# Nanobody substitutions against bacterial aspartate kinase

Target, bacterial aspartate kinase (possibly a single domain): MNKIFEDIELRTDLVKVTMKSVPDKPGTASLIFSSLGEAGFNVETIAQTSTTREHCDIAFTVKADEIEKVLAHLKEKLTAIKAADILVDRNVAMISIFGKELAHTPGIAGKVFSILAKRGINIEMISASLTVLSCLVPKDRAEDAVRAIKTEIESI

Starting nanobody, numbered sequentially along the chain: EVQLVESGGGLVQPGGSLRLSCAASGRTFRLYAVAWFRQAPGQEREFVAGISRSGSTILYADSVRGRFTNSRDNSKNTLYLQMNSLRAEDTAVYYCAAGKIRTKNFSLLRSLADYWGQGTLVTVSS

Structure prediction before any mutation:
Amino acid sequence: MNKIFEDIELRTDLVKVTMKSVPDKPGTASLIFSSLGEAGFNVETIAQTSTTREHCDIAFTVKADEIEKVLAHLKEKLTAIKAADILVDRNVAMISIFGKELAHTPGIAGKVFSILAKRGINIEMISASLTVLSCLVPKDRAEDAVRAIKTEIESI
Amino acid sequence: EVQLVESGGGLVQPGGSLRLSCAASGRTFRLYAVAWFRQAPGQEREFVAGISRSGSTILYADSVRGRFTNSRDNSKNTLYLQMNSLRAEDTAVYYCAAGKIRTKNFSLLRSLADYWGQGTLVTVSS
């Protein structure tokens, strides 16, 4: 038993939505995610990347069975946000590693990222809290990723 | 360490029933997602049914839905598969598999299981 890594979860029921080239100004993210939340959609992970000084890409994950409703909502309620495109990536899976001691173990996230990098597995999004480290990876690589993590972390 | 031992296989006529058991050794069976797989000669192992750690989520392959019932009893460290209305295509070696992982996609245990049983043969034949 590894006191640092108490549990691991693999979710394959998510899709990644990317809103391309939205205005990069205060309130844009609030408008998007408040609206999604008011409509009852749970957003699991959020990332924003500036592409120019005036525009950014905003990515998030939602349940795959909600994607059609999410897309309809974005088109109907958020037309004022002039995204250049809305991309849907169904080839994603979320790996979550749980442990009460994660926050007190320096370098642990780097070890997980190194395990995945050695196998050529790209990490598309990262979320970290005191007790959970989550990585979004390509769905077709998720089984290899989980196997590698379980094998190499338990031997540490 | 967990050992898994399947039992309950045998010869049955079409339309008959069998109940398979998978007995697990070890103190931590409740920490494992478990599933039944089956393998006919010349085929890959096929997912049959899976069940979450608590028993709250159960998933069936389409080919067995409505005919098979998957259950677990964590107090007895045992996984059960009640197989009704058996057909010739259900003939296979049935395996139980256990993985220390949270997932609702139990077919992933084909590659992610930590432990496999040795299997029990089910033959459906006139």
């Amino acid at each position: 038993m590894n006191k640092i890594f108490e549990d691991i979860e693999l979710r394959t029921d998510l899709v990644k939505v990317t809103m391309k080239s939205v205005p990069d100004k205060p309130g844009t993210a609030s408008l998007i995610f408040s609206s999604l939340g008011e409509a009852g959609f749970n957003v699991e992970t959020i990332a924003q990347t500036s592409t120019t000084r005036e525009h950014c890409d905003i990515a998030f994950t939602v349940k795959a069975d909600e994607i059609e409703k999410v897309l309809a909502h974005l088109k109907e309620k958020l037309t004022a946000i002039k995204a250049a495109d809305i991309l849907v990536d169904r080839n994603v899976a979320m790996i979550s590693i749980f442990g009460k001691e994660l926050a007190h173990t320096p370098g642990i996230a780097g070890k997980v990222f190194s395990i995945l990098a050695k196998r050529g597995i790209n990490i598309e999004m990262i979320s970290a809290s005191l007790t959970v480290l989550s990585c979004l990876v390509p769905k077709d690589r998720a089984e290899d990723a989980v196997r590698a993590i379980k094998t190499e972390i338990e031997s540490i | 360490e967990v050992q898994l031992v399947e039992s309950g296989g045998g010869l049955v006529q079409p339309g008959g029933s069998l109940r398979l058991s998978c007995a697990a050794s070890g103190r931590t069976f409740r920490l494992y997602a478990v599933a039944w797989f089956r393998q006919a000669p010349g085929q890959e192992r096929e997912f049959v049914a899976g069940i979450s750690r608590s028993g709250s989520t159960i998933l069936y392959a389409d080919s067995v839905r409505g005919r098979f019932t998957n259950s677990r009893d964590n107090s007895k460290n045992t996984l059960y598969l009640q197989m009704n209305s058996l057909r010739a295509e259900d003939t296979a070696v049935y395996y139980c598999a256990a993985g220390k992982i949270r997932t609702k996609n139990f077919s992933l245990l084909r590659s992610l299981a930590d432990y496999w049983g040795q299997g029990t043969l089910v033959t459906v034949s006139s």

All structures here, and all verdicts on whether binding rises, falls or holds, are computed rather than measured.

## 1. Mutant I101L

True or false: with I101L in CDR3, the nanobody is predicted to bind less well than the starting design?

Result: True, predicted binding is far weaker. The binder's Ile101 makes only glancing contact with target Ile8, Leu10 and Val146, yet with leucine no reliable bound arrangement emerges. Such light contacts do not explain so large a loss, though isoleucine's branching near the backbone may help shape the loop. The starting design remains the current lead.

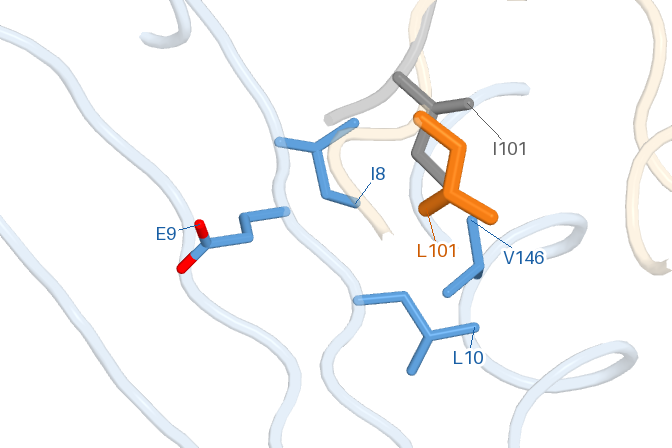
I101L overlaid on the earlier pose, with the old side chain gray, the new one orange, and target Ile8, Glu9, Leu10 and Val146 blue. Only one of the repeated predictions is pictured each time, with dashes for its possible hydrogen bonds; the text follows the consensus of the predictions, so the two can differ.

## 2. Mutant N105L

How would N105L, in CDR3, change the interaction with the target?

Result: It is predicted to weaken it. The binder's Asn105 hydrogen-bonds to Thr12 in a target loop, whereas leucine has no polar group and only grazes that residue. Binder Leu112 gains contact with target Arg147, but binder Leu108 loses contact with target Leu10, so the missing bond may be only part of the cost. Asn105 stays.

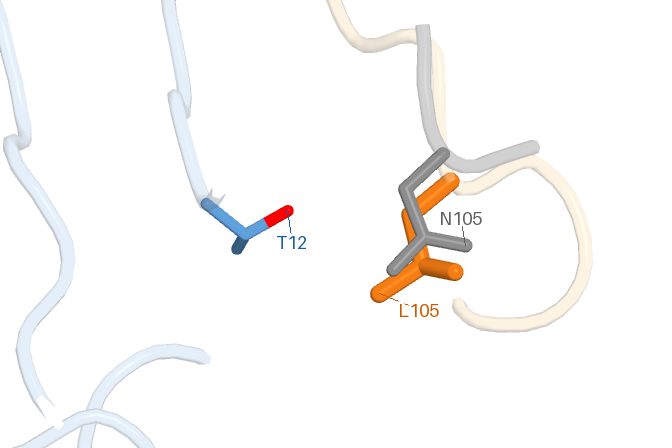
N105L beside target Thr12.

## 3. Mutant S111W

Does S111W, in CDR3, damage binding to the target?

Result: It does; modelled binding suffers severely. The binder's Ser111 hydrogen-bonds to Glu143 and Arg147 on a target helix, and its backbone also bonds to Arg147. The mutant cannot be placed on the target with confidence, perhaps because a broad, rigid ring fits poorly against these charged residues. Ser111 is kept.

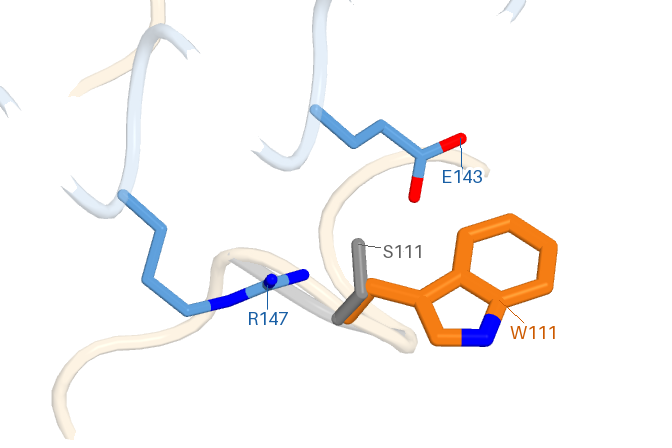
S111W overlaid on the earlier pose, with target Glu143 and Arg147.

## 4. Mutant D114T

Is D114T, in CDR3, tolerated without loss of affinity?

Result: No, predicted affinity falls sharply. The binder's Asp114 forms a salt bridge with Lys150 on the target helix. Threonine is polar but uncharged, so it cannot replace that pairing, which may be why no dependable complex emerges. The current lead is unchanged.

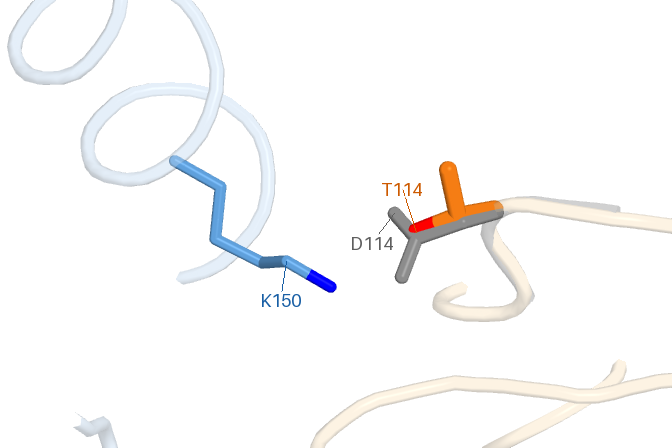
D114T overlaid on the earlier pose, with target Lys150.

## 5. Mutant D114P

What is the binding consequence of D114P, at the same position?

Result: Greatly reduced binding is predicted. Proline offers no charge to target Lys150, and the mutant has no convincing docked position. Its ring also restricts the backbone, but the threonine result suggests that losing aspartate is costly even without that constraint. Asp114 stays.

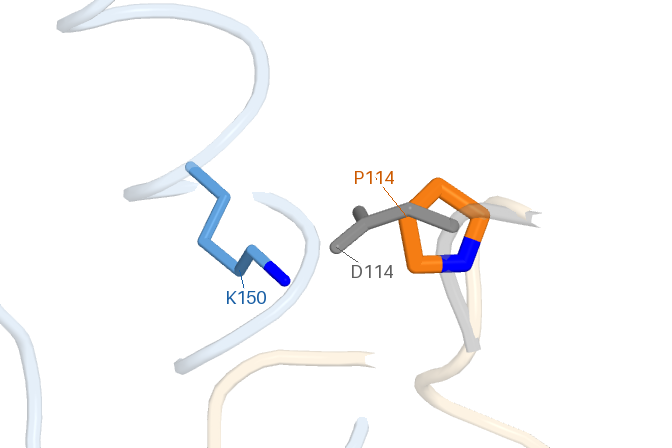
D114P overlaid on the earlier pose, near target Lys150.

## 6. Mutant D114H

Does D114H gain or lose affinity compared with the current lead?

Result: It loses a great deal of predicted affinity. Histidine cannot supply a negative partner for target Lys150, and the bound arrangement is again uncertain. Three very different replacements fare alike, which points to the salt bridge as the feature that matters. Asp114 is retained.

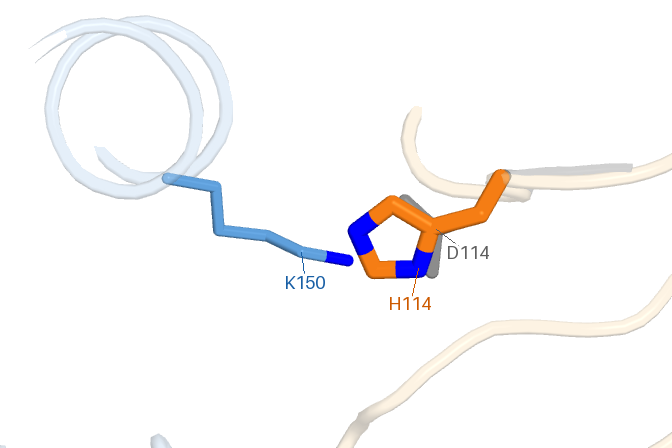
D114H overlaid on the earlier pose, beside target Lys150.

## 7. Mutant S111R

True or false: with S111R in CDR3, the nanobody is predicted to bind less well than the current lead?

Result: False; it is expected to bind about as well. The binder's Arg111 keeps the backbone bond to target Arg147. In place of serine's side-chain hydrogen bonds, it lies against target Glu143 and forms salt bridges with Glu143 and Asp144. Size alone therefore seems not to explain the tryptophan result, since a long, flexible, polar side chain fits. The new charge pairs bring no clear advantage, and Ser111 stays.

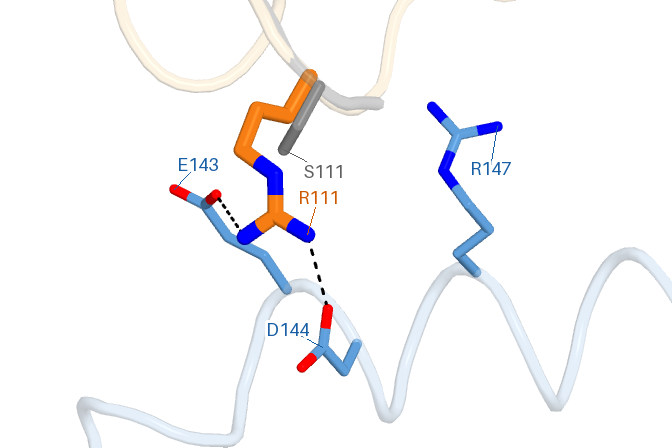
S111R with target Glu143, Asp144 and Arg147.

## 8. Mutant K100R

How would K100R, in CDR3, change the interaction with the target?

Result: It is predicted to strengthen it. The binder's Lys100 contributes only a backbone hydrogen bond to target Lys150. Arginine preserves this, rests against target Met1 and hydrogen-bonds to the backbone of target Glu6. Binder Leu112 also gains contact with target Arg147. The charge is unchanged, so the benefit plausibly comes from arginine's longer reach and its flat tip, rich in hydrogen-bond donors. This mutant becomes the current lead.

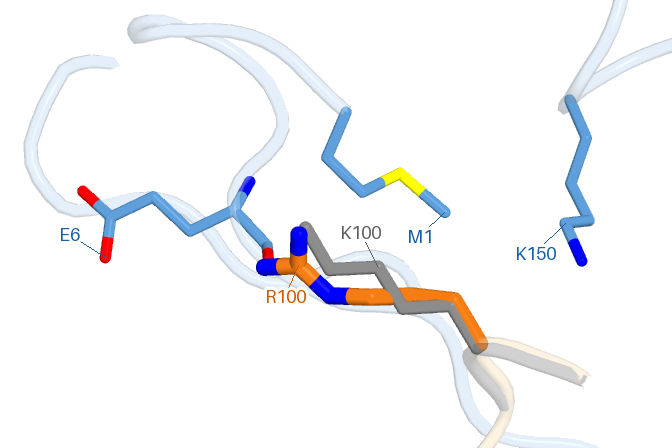
K100R with target Met1, Glu6 and Lys150.

## 9. Mutant L112Y

Does adding L112Y, in CDR3, damage binding to the target?

Result: It does; computed binding suffers greatly. The binder's Leu112 nestles against target Glu143, Val146 and Arg147. Tyrosine instead touches Val146 and Lys150, with a backbone hydrogen bond to the latter, and the nanobody shifts. Binder Arg100 loses its contacts with target Met1 and Lys150, and binder Arg102 no longer lies against target Asp7. The larger ring seems to fit only at the expense of other contacts. Leu112 is kept.

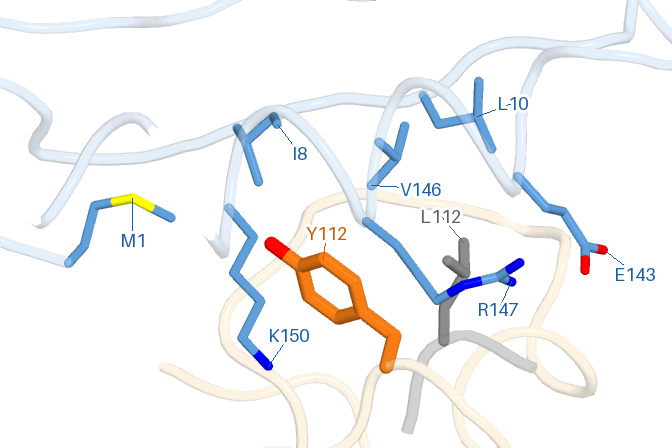
L112Y with target Met1, Ile8, Leu10, Glu143, Val146, Arg147 and Lys150.

## 10. Mutant R100L

Is R100L, in CDR3, tolerated without loss of affinity?

Result: No, predicted affinity drops. Leucine retains the contact with target Met1 and the backbone bond to target Lys150, but its side chain cannot hydrogen-bond to the backbone of target Glu6. The bond between binder Asn105 and target Thr12 also disappears. Touching Met1 is apparently not enough to reproduce arginine's benefit, and Arg100 stays.

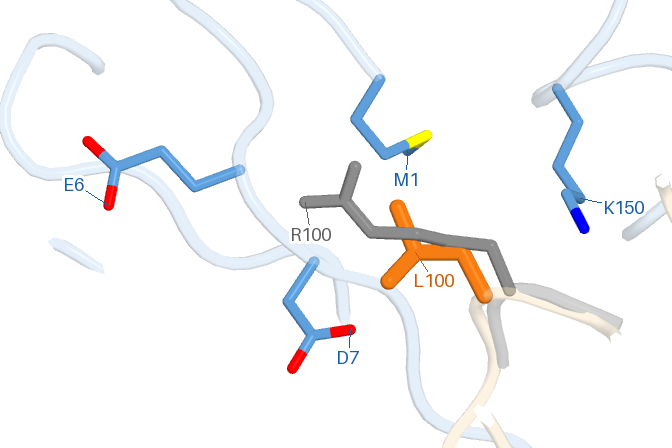
R100L with target Met1, Glu6, Asp7 and Lys150.

## 11. Mutant R102S

What is the binding consequence of R102S, in CDR3?

Result: Reduced binding is predicted. The binder's Arg102 pairs its backbone with those of Ile8 and Leu10 in a target strand, while resting against target Asp7, Glu9 and Phe98. Serine keeps the backbone hydrogen bonds and the Glu9 contact but no longer reaches Asp7 or Phe98. Binder Leu112 also loses contact with target Arg147. The long side chain probably adds useful surface coverage to the backbone pairing. Arg102 is retained.

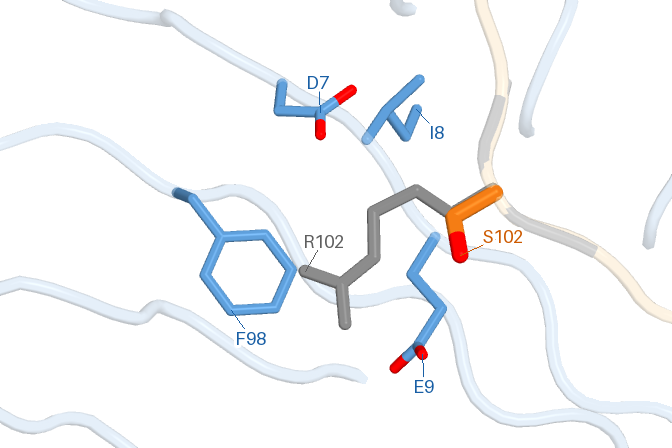
R102S with target Asp7, Ile8, Glu9 and Phe98.

## 12. Mutant S111W

With K100R now in place, does S111W gain or lose affinity compared with the current lead?

Result: It again loses heavily in predicted affinity. The binder's Ser111 still hydrogen-bonds to target Glu143 and Arg147 in the current lead, and tryptophan again leaves no trustworthy model of the complex. The gain at binder position 100 does not appear to offset a poor fit at the helix. Ser111 stays.

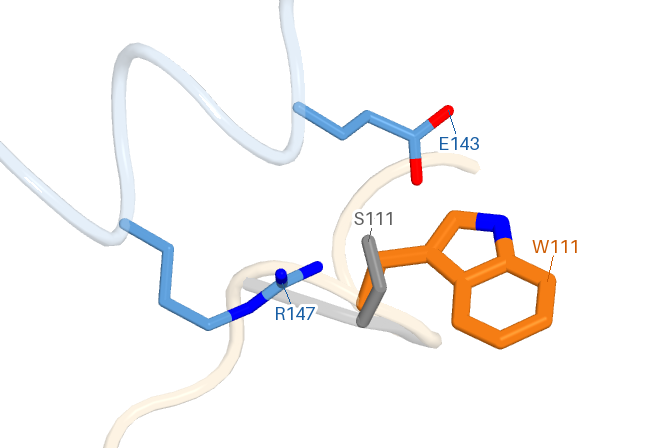
S111W overlaid on the earlier pose, beside target Glu143 and Arg147.

## 13. Mutant T103K

True or false: with T103K in CDR3, the nanobody is predicted to bind less well than the current lead?

Result: True, it is expected to bind far less well. The binder's Thr103 hydrogen-bonds to the backbone of target Leu10, whereas the lysine mutant has no well-defined position on the target. A long, charged side chain may be unwelcome beside that nonpolar leucine. The substitution is dropped.

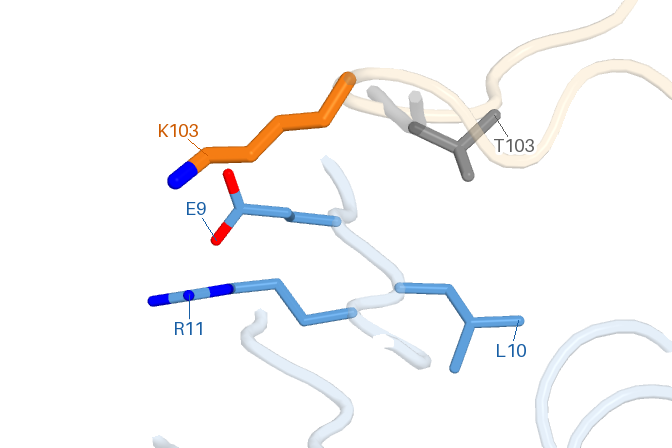
T103K overlaid on the earlier pose, with target Glu9, Leu10 and Arg11.

## 14. Mutant T103I

How would T103I, at the same position, change the interaction with the target?

Result: It is predicted to strengthen it. Isoleucine gives up threonine's hydrogen bond and makes nonpolar contact with target Leu10 instead. Like threonine, and unlike lysine, it branches next to the backbone, so it may preserve the loop's shape while covering more hydrophobic surface. The gain comes even though binder Asn105 loses its bond to target Thr12 and binder Leu108 loses contact with Leu10. K100R/T103I becomes the current lead.

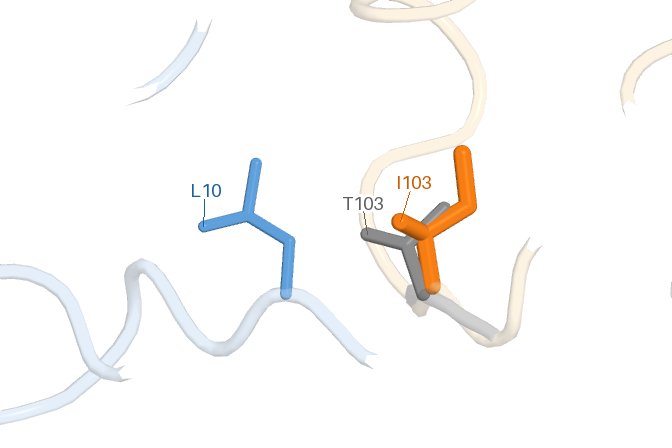
T103I beside target Leu10.

## 15. Mutant R53W

Does R53W, in CDR2, damage binding to the target?

Result: It does; modelled binding suffers. The binder's Arg53 forms a salt bridge with Asp7 on the target strand, while tryptophan makes no consistent contact with the target. This acidic spot seems better served by a positive charge than by an aromatic surface. Arg53 is kept.

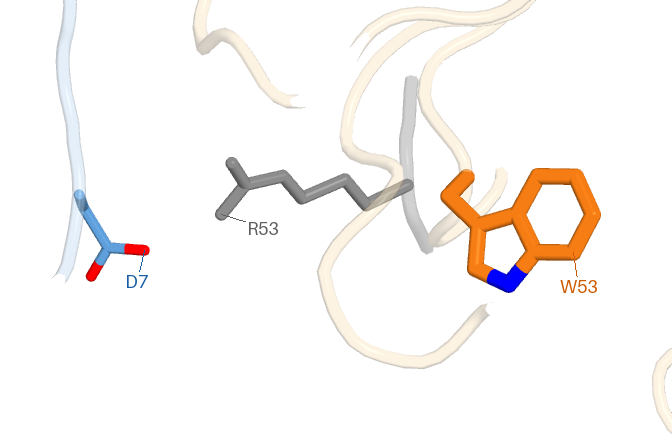
R53W beside target Asp7.

## 16. Mutant R100H

Is R100H, in CDR3, tolerated without loss of affinity?

Result: Yes, predicted affinity is about unchanged. Histidine keeps the backbone bond to target Lys150 but loses contact with target Met1, again suggesting that Met1 alone counts for little. In the current lead, binder Arg100 already lacks its earlier bond to target Glu6, so there may be less to lose than with R100L. The contacts do not fully explain why histidine matches arginine. With no clear gain, Arg100 stays.

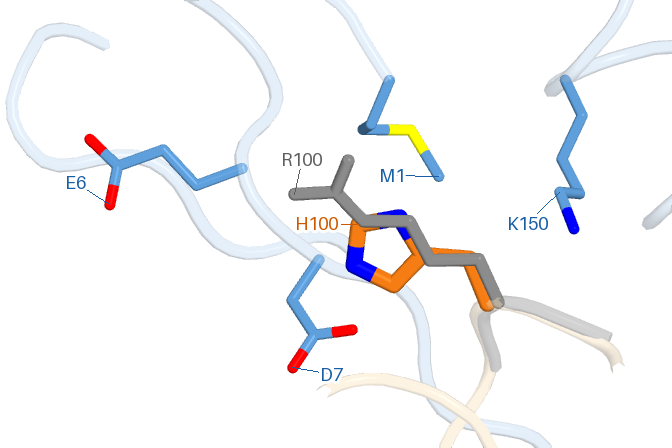
R100H with target Met1, Glu6, Asp7 and Lys150.

## What the target wants from a binder

The best design overall is K100R/T103I, with far better predicted binding than the starting nanobody and a confidently modelled interface.

Final sequence: EVQLVESGGGLVQPGGSLRLSCAASGRTFRLYAVAWFRQAPGQEREFVAGISRSGSTILYADSVRGRFTNSRDNSKNTLYLQMNSLRAEDTAVYYCAAGRIRIKNFSLLRSLADYWGQGTLVTVSS

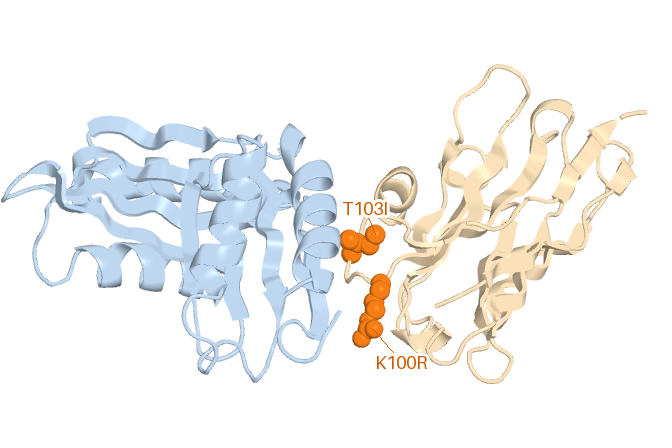
The final complex, with the target pale blue, the binder pale orange and the K100R/T103I side chains as orange spheres.

The predictions favor a CDR3 that grips both a strand and a helix of the target. Along the strand, they favor a long side chain, as in binder Arg102, which pairs its backbone with target Ile8 and Leu10 and covers Asp7, Glu9 and Phe98. Positive charge suits target Asp7, which forms salt bridges with binder Arg53 and Arg102. Isoleucine is preferred at binder positions 101 and 103, against target Ile8 and Leu10 respectively.

Along the helix, the predictions favor negatively charged Asp114 opposite target Lys150, aliphatic Leu112 against target Glu143 and Val146, and serine or arginine at binder position 111 for polar contacts. Binder Leu108 also touches Glu143, but no mutant tests it. At binder position 100, arginine outperforms lysine and leucine, and histidine matches it when Ile103 is present.

In the binder, the predictions argue against bulky aromatic rings at 53, 111 and 112, loss of the acid at 114, lysine at 103, serine at 102, and leucine at 100, 101 or 105.